Designing a minibinder against a bacterial deaminase-reductase domain

The target was a protein from Candidatus Roizmanbacteria that contains a bifunctional deaminase-reductase C-terminal domain. The sequence used may represent just one domain of it.

Target sequence: MKVVLALAASIDGKITKWDDIQDPYKWTSKEDKHFFGSLIKKSDVMIMGSGTYTAVKGNLNLNLSLLRIVLTRTPDKYKNDEKPGQLEFTDLSPKALLTKLEKVNAGQVLLAAGSKLTSEFMQQGLVDEFFLTIEPKIFGTGKSMFEDRVLDIGLKFVKIKKLNDAGTLLVHYKK

The starting binder was a largely helical chain of 66 residues: SKINEFANEALEVLEKGGVEAVKEFAEKNGYEKLFAKIEDLMDEDLDEEEEIEELEDLAYYYMYPR

Structure prediction before any mutation:
Amino acid sequence: MKVVLALAASIDGKITKWDDIQDPYKWTSKEDKHFFGSLIKKSDVMIMGSGTYTAVKGNLNLNLSLLRIVLTRTPDKYKNDEKPGQLEFTDLSPKALLTKLEKVNAGQVLLAAGSKLTSEFMQQGLVDEFFLTIEPKIFGTGKSMFEDRVLDIGLKFVKIKKLNDAGTLLVHYKK
Amino acid sequence: SKINEFANEALEVLEKGGVEAVKEFAEKNGYEKLFAKIEDLMDEDLDEEEEIEELEDLAYYYMYPR
Repeated sequence: MKVVLALAASIDGKITKWDDIQDPYKWTSKEDKHFFGSLIKKSDVMIMGSGTYTAVKGNLNLNLSLLRIVLTRTPDKYKNDEKPGQLEFTDLSPKALLTKLEKVNAGQVLLAAGSKLTSEFMQQGLVDEFFLTIEPKIFGTGKSMFEDRVLDIGLKFVKIKKLNDAGTLLVHYKK
Repeated sequence: SKINEFANEALEVLEKGGVEAVKEFAEKNGYEKLFAKIEDLMDEDLDEEEEIEELEDLAYYYMYPR
């Protein structure tokens, strides 16, 4: 089983352009969009936090090829939203959830979460591969990739690729 | 959103009839502007297989918000 994190950020580490949350990934290059789409195609499971779920639930599309799991402290609050095999809610710890997914032979697990859940997975050493798209932009303000907390996490370099003439970079790190 | 809905339906249409079928579906169902938005994100001078793959990647991108 492989846990994959993928983020697109400006040079100054922003994942949103200022406070534009209506279409938060509108600003990224077409090459980033193609790459992220290819990761979703390869994934069996997508994990998100309840904050992310609440923000997108009116626009979610569900299908049988991808299982979405929402990590929440209050899964009973979402009982009427559940669709077994497509959309599930759990109060399991990140580690307990991943252990459960490993037992059912999940291949690739995509972490699609806000800075809090992303920071928790990284801090516990639960991310196997990190793909970072760096766009040649500086926003100054916006949401950061990781929560403002003490982190001291080293990763191993695998590969870097220039995706376009504008200078979009895709960096591949691993645990 | 409407682009999420279009992207999801487009995957089924794409499998059956390729990019031209998706274009016709979009025109018939009022998704012309959404299809144009996706098409603007595709590379130029693609062969048929490349067009299908890129449209598929973009459809997956829009079905599953980051």

The site on the target took in a helical stretch from K30 to K41, the nearby Y25, T52 and V56, strand residues such as A6, L7, M46 and R68, and a loop running from N59 to L66. Every structure and outcome here was computed, so better or worse binding means a better or worse predicted interface, with no experiment behind it.

A script chose the changes, and each variant was made from and compared with the best design so far, called the parent. The first parent was the starting binder, which could not be placed on the target with confidence.

1. The first variant changed L to R at position 41, in the binder's third helix, and E to K at position 54, in its fourth. Predicted binding was reduced. Both changes made the binder more positive, but neither parent nor variant had a reliable placement, so there were no contacts to explain the result. The starting design remained the parent.

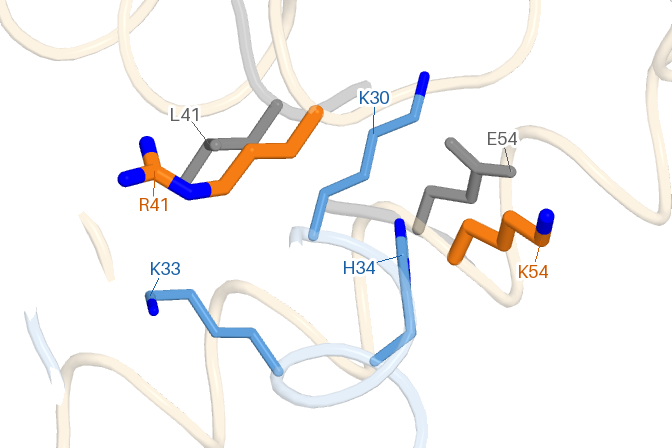
L to R at position 41 and E to K at position 54 are shown with target K30, K33 and H34, with old side chains in gray, new ones in orange and target residues in blue. Only one of the repeated predictions is pictured each time, with dashes for its possible hydrogen bonds; the text follows the consensus of the predictions, so the two can differ.

2. Next came D to G at position 43 and R to M at position 66, both in loops, with Y to S at position 61 in the fourth helix. The modelled interface deteriorated. The variant gave up an acid, a base and an aromatic ring, but its placement was again too uncertain to say which loss mattered. None of the changes was kept.

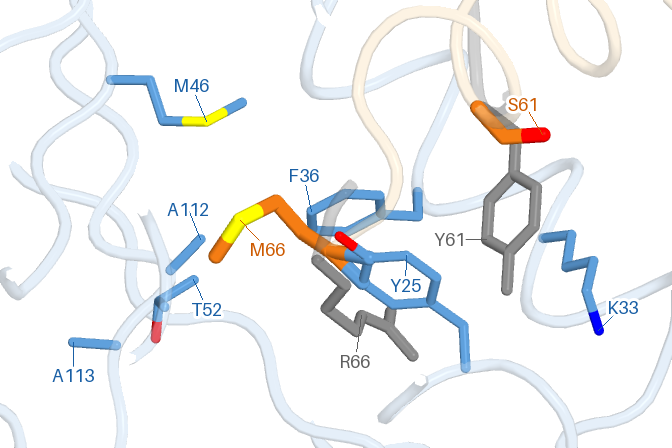
R to M at position 66 and Y to S at position 61 are shown with target residues including Y25, K33, F36 and M46.

3. This variant changed L to D at position 41, in the third helix, and D to I at position 57, in the fourth. Predicted binding was improved, and the binder now had a definite place on the target. Its D41 lay against target K30 and K33, forming a salt bridge with K33 and a backbone hydrogen bond to H34. Its I57 rested on target H34 and G37. Both made chemical sense: an acid complements neighbouring lysines, and a glycine leaves a bare patch of helix that a hydrophobic side chain can cover. The variant could not separate their contributions, and it became the parent with both.

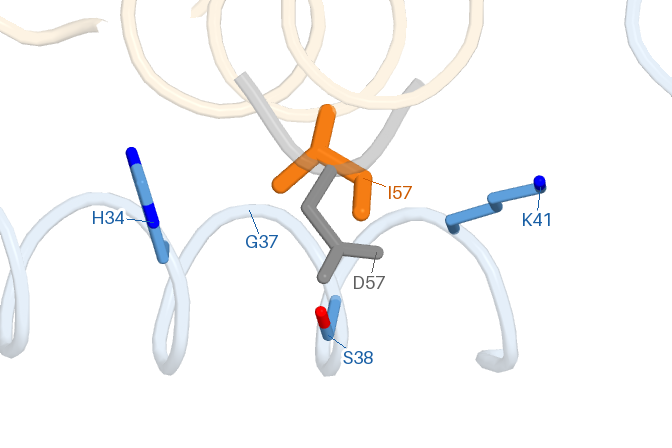
D to I at position 57 is shown with target H34, G37, S38 and K41.

4. N to S at position 8, in the first helix, came with K to I at position 37, in the third. The modelled interface improved. The binder's N8 had touched target N59 and hydrogen-bonded to the backbone of N61. The shorter S8 bonded to the backbone of N59 instead, while its own backbone bonded to N61. At binder position 37, a salt bridge with target D23 gave way to hydrophobic contact with the ring of Y25. Binder M63 also lost touch with target L64. A closer fit to the loop, the new contact with the ring, or both may have outweighed those losses. Both changes were carried forward.

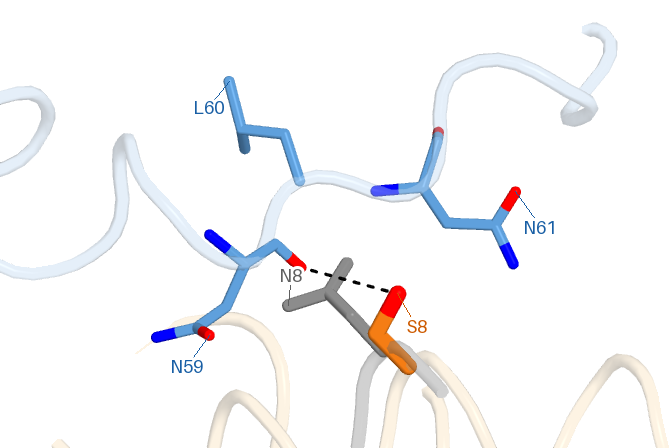
N to S at position 8 is shown with target N59, L60 and N61.

5. A single change followed, E to Q at position 54 in the fourth helix, and it was predicted to improve binding. The old and new side chains both only grazed target H34, so the contacts did not explain the gain. Glutamine has nearly the shape of glutamate without the charge, and one possibility is that a neutral group sat more easily at the edge of the interface. Q54 stayed in the parent.

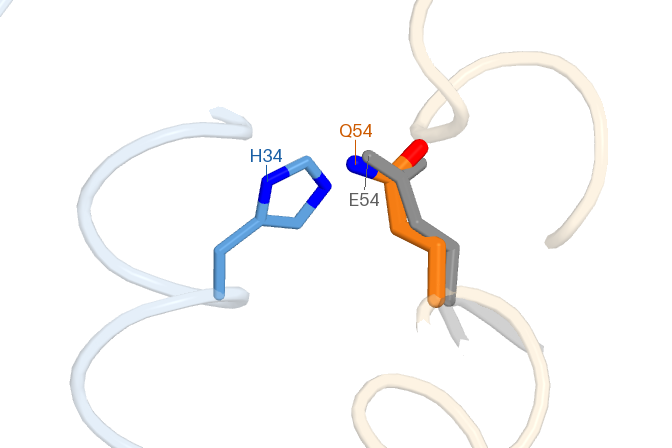
E to Q at position 54 is shown with target H34.

6. The script then combined N to T at position 4, in the first helix, with I to Y at position 57, in the fourth. Predicted binding was reduced. The binder's T4 touched target V56, where N4 had touched N59. Its Y57 kept target G37 and reached S38 and K41, but left H34. The binder's tail shifted too, with R66 losing target A6 and L7 while Y64 traded target L60 for R68. The bulky ring may have fitted the helix less well than isoleucine, though position 4 could also have been responsible. The parent stood.

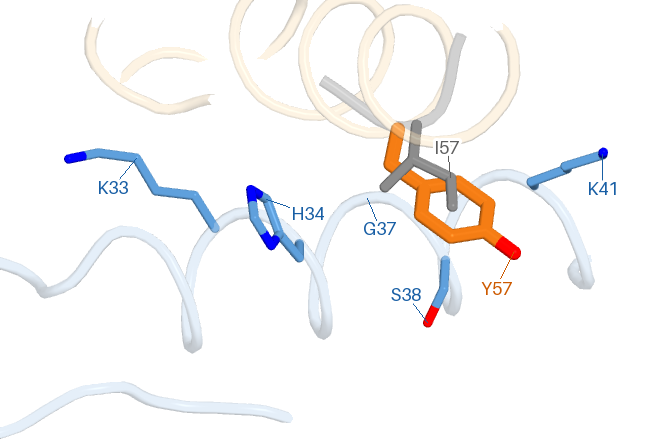
I to Y at position 57 is shown with target K33, H34, G37, S38 and K41.

7. With L to T at position 58, in the fourth helix, the modelled interface deteriorated. The leucine had sat against target H34, which the threonine scarcely reached, and binder R66 lost contact with target A6. Threonine is shorter, more polar and less suited to a helix, so it probably covered the histidine ring less effectively. L58 was retained.

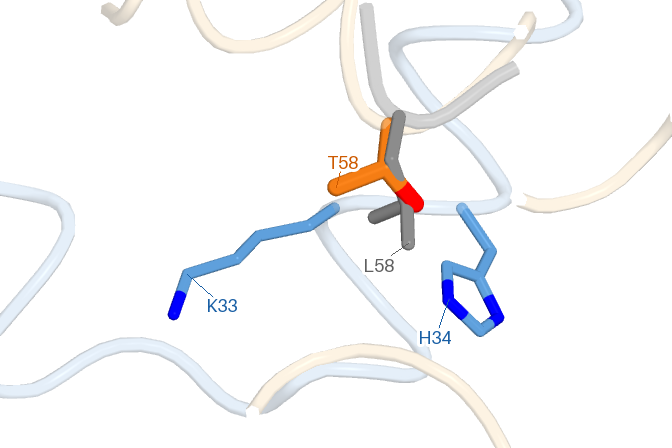
L to T at position 58 is shown with target K33 and H34.

8. This variant carried three changes in the fourth helix: Q to E at position 54, E to F at position 56 and I to D at position 57. Predicted binding was sharply reduced, and the binder could no longer be placed reliably. In the parent, binder Q54 had brushed target H34, E56 had formed a salt bridge with target K41, and I57 had covered H34 and G37. The variant removed that charge pair, put an acid on the glycine patch and undid the gain at position 54. Any of these could have contributed, and all were discarded.

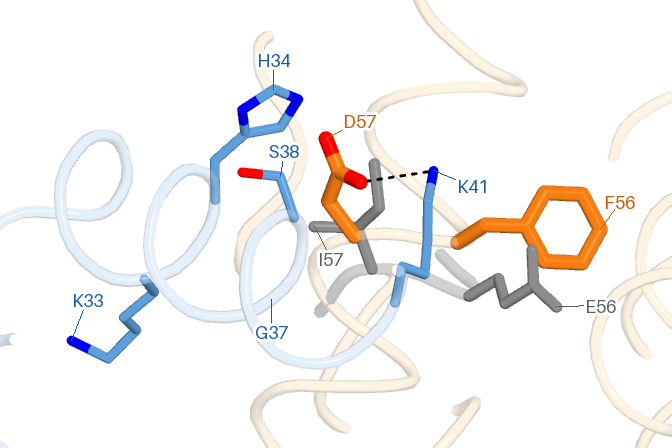
I to D at position 57 and E to F at position 56 are shown with target K33, H34, G37, S38 and K41.

9. I to N at position 52 and E to D at position 56, both in the fourth helix, were together predicted to impair binding. Binder position 52 had no consistent contact with the target before or after. D56 kept the salt bridge to target K41 but no longer lay against that lysine as the longer E56 had. In the tail, binder Y64 and P65 picked up target R68 and V56, while R66 lost A6. The shorter acid may have fitted less well, or the helix may have suffered, since asparagine and aspartate both favor helices less than the residues they replaced. The parent was kept.

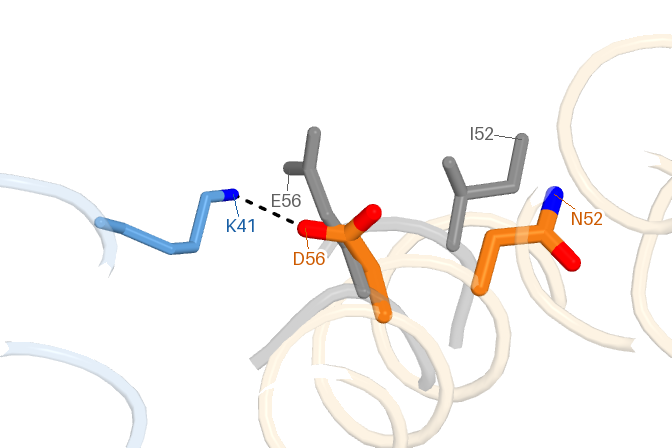
E to D at position 56 and I to N at position 52 are shown with target K41.

10. The next variant changed E to P at position 12, in the first helix, and I to Q at position 57, in the fourth. The modelled interface deteriorated. Proline gave up the hydrogen bond from binder E12 to target N63 and may have distorted its helix, as binder E5 also lost target N59. Binder Q57 touched target G37 and S38 but not H34. Although binder Q54 gained a hydrogen bond to H34, binder D43 came close to the like charge of target E31. With several plausible causes, the loss could not be assigned to either change, and neither was kept.

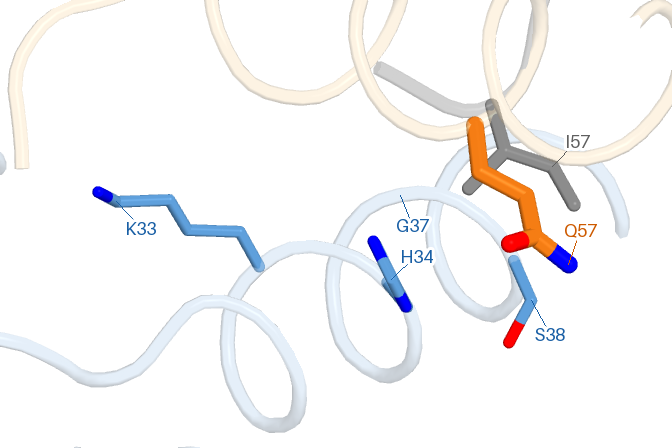
I to Q at position 57 is shown with target K33, H34, G37 and S38.

11. D to N at position 41, in the third helix, was paired with Y to E at position 61, in the fourth. Predicted binding was greatly reduced, and no dependable placement remained. Asparagine lacked the charge with which binder D41 had paired with target K33. Glutamate lacked the ring that binder Y61 had laid against target Y25, K33 and F36, and it brought a charge to a partly aromatic surface. Either loss could have been costly, and the variant was set aside.

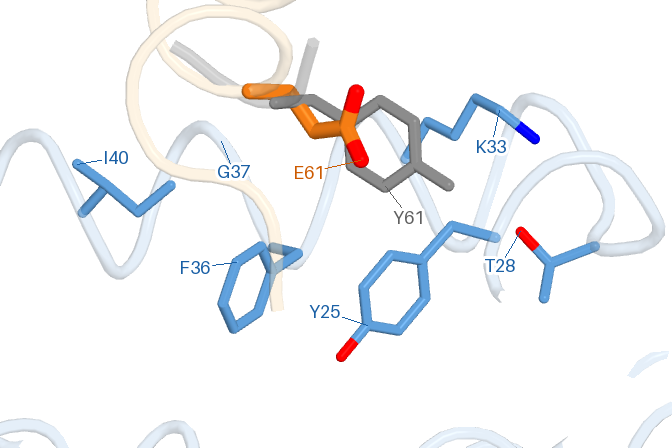
Y to E at position 61 is shown with target residues including Y25, K33 and F36.

12. A lone change, D to L at position 41, restored the starting residue in the third helix. The modelled interface deteriorated markedly. Leucine still lay against target K30 and K33 and kept the backbone hydrogen bond to H34, but the salt bridge with K33 was gone. Farther away, binder Y61 and Y62 both lost target Y25, and the tail rearranged. Since the other local contacts survived, the negative charge was probably what made aspartate valuable here. D41 remained.

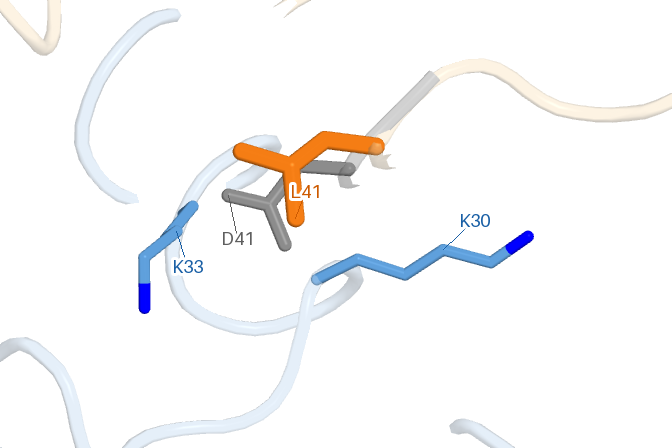
D to L at position 41 is shown with target K30 and K33.

13. This variant changed L to T at position 11, in the first helix, and R to I at position 66, at the tip of the tail. It was predicted to impair binding severely. Binder L11 had only skimmed target N61 and L64, and T11 made no lasting contact. Binder R66 had reached target A6, L7 and F36 and formed a salt bridge with D32, whereas I66 kept only F36. Binder E56 and Y60 also slipped off target K41 and G37, respectively. Losing the arginine's reach and charge seemed the likelier cause, although the threonine might have weakened the binder's own fold. The parent carried on unaltered.

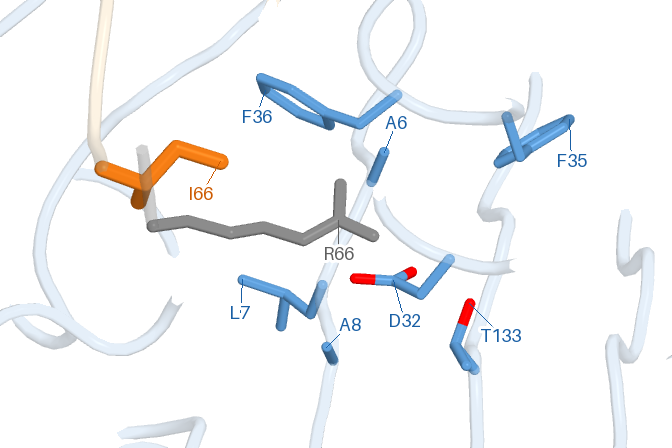
R to I at position 66 is shown with target residues including A6, L7, D32 and F36.

14. E to R at position 15 in the first helix, A to L at position 59 in the fourth, and Y to F at position 64 in the tail came together. Predicted binding was improved. Binder positions 15 and 59 made no regular contact with the target before or after. Binder Y64 had touched target I40, M46, V56 and L60 and hydrogen-bonded to R68. F64 kept I40 and M46 and settled against target L64, L66 and R68. Binder P65 gained target T52 and V56, and S8 gained a hydrogen bond to the backbone of target N61, while E12 lost its bond to N63 and R66 its packing against A6. Without its hydroxyl, the ring may have suited this largely hydrophobic pocket better, but indirect effects of the other changes could not be excluded. All three entered the parent.

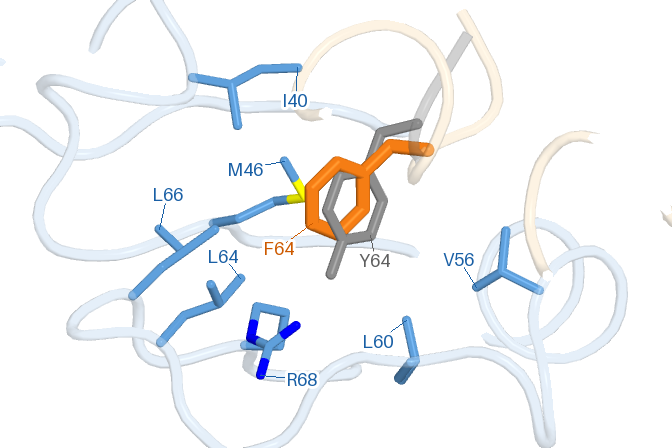
Y to F at position 64 is shown with target residues including I40, M46, L64, L66 and R68.

15. I to Y at position 57, in the fourth helix, was now tried alone. Predicted binding was reduced. As before, tyrosine touched target G37, S38 and K41 and gave up H34. Binder Q54 gained a hydrogen bond to H34, but P65 lost target T52, and D43 approached the like-charged target E31. This time the cost belonged to the tyrosine, suggesting that a compact hydrophobic group over H34 and G37 mattered more than a longer reach. I57 was retained.

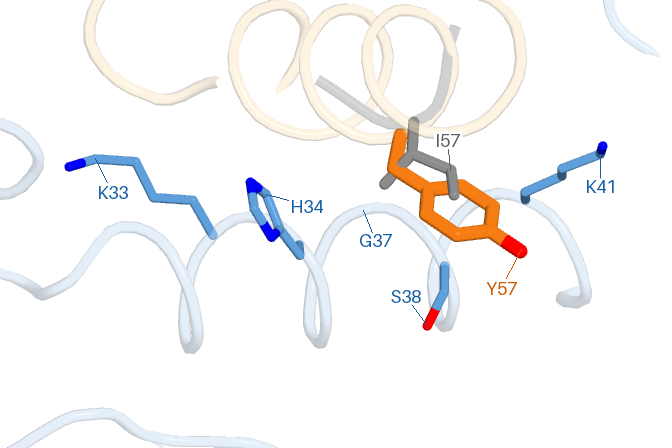
I to Y at position 57 is shown with target K33, H34, G37, S38 and K41.

16. D to L at position 41, in the third helix, was repeated on the newer parent. The modelled interface deteriorated, though less steeply than in variant 12. Leucine again kept the contacts with target K30, K33 and H34 apart from the salt bridge. Binder I37 lost target Y25, and R66 lost a hydrogen bond to the backbone of target A6. The same direction in two backgrounds strengthened the case for an acid here, and the parent kept D41.

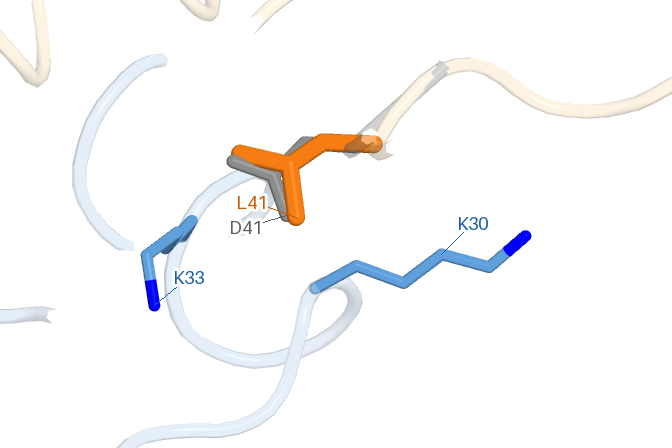
D to L at position 41 is shown with target K30 and K33.

The best design overall was variant 14, whose modelled interface was confident and far better than that of the start. It carried the new residues S8, R15, I37, D41, Q54, I57, L59 and F64.

Final sequence: SKINEFASEALEVLRKGGVEAVKEFAEKNGYEKLFAIIEDDMDEDLDEEEEIEQLEILLYYYMFPR

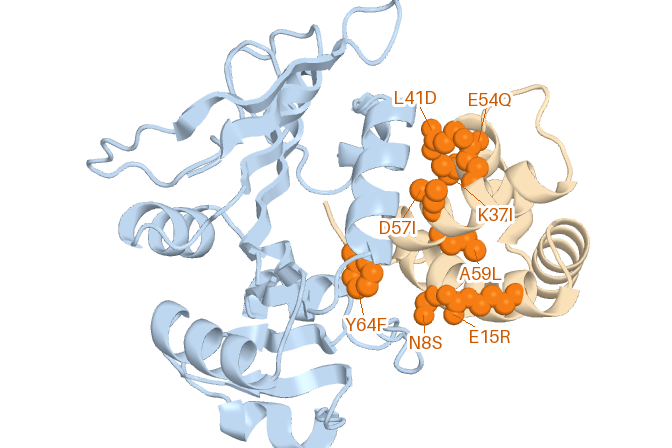
The whole final complex is shown with the target in pale blue, the binder in pale orange and the side chains that differ from the start as orange spheres.

For this target, the predictions favored charged partners along its K30 to K41 helix, with hydrophobic cover between them. The clearest support, from single changes, was for aspartate at binder position 41 to pair with target K33, isoleucine at 57 over H34 and G37, leucine at 58 against H34, and neutral glutamine at 54. In the final model, binder D43, E56 and R66 also paired with target K30, K41 and D32, respectively.

Other preferences rested on combined changes or on the final contacts alone. Aromatic rings at binder positions 60 to 62 covered the target from Y25 to K41, phenylalanine at 64 occupied the pocket by target I40 and M46, and the long arginine at 66 reached the strand at target A6 to A8. A small hydrogen-bonding residue at binder position 8 met the target's N59 to N61 loop, and isoleucine at 37 lay against target Y25.

The predictions argued against replacing the binder's acid at 41 with leucine, putting a bulky ring at 57, or using a short polar residue at 58. Less certainly, they disfavored polar or charged residues at 57, shortening or removing the acid at 56, proline in the first helix, and giving up the ring at 61 or the arginine at 66.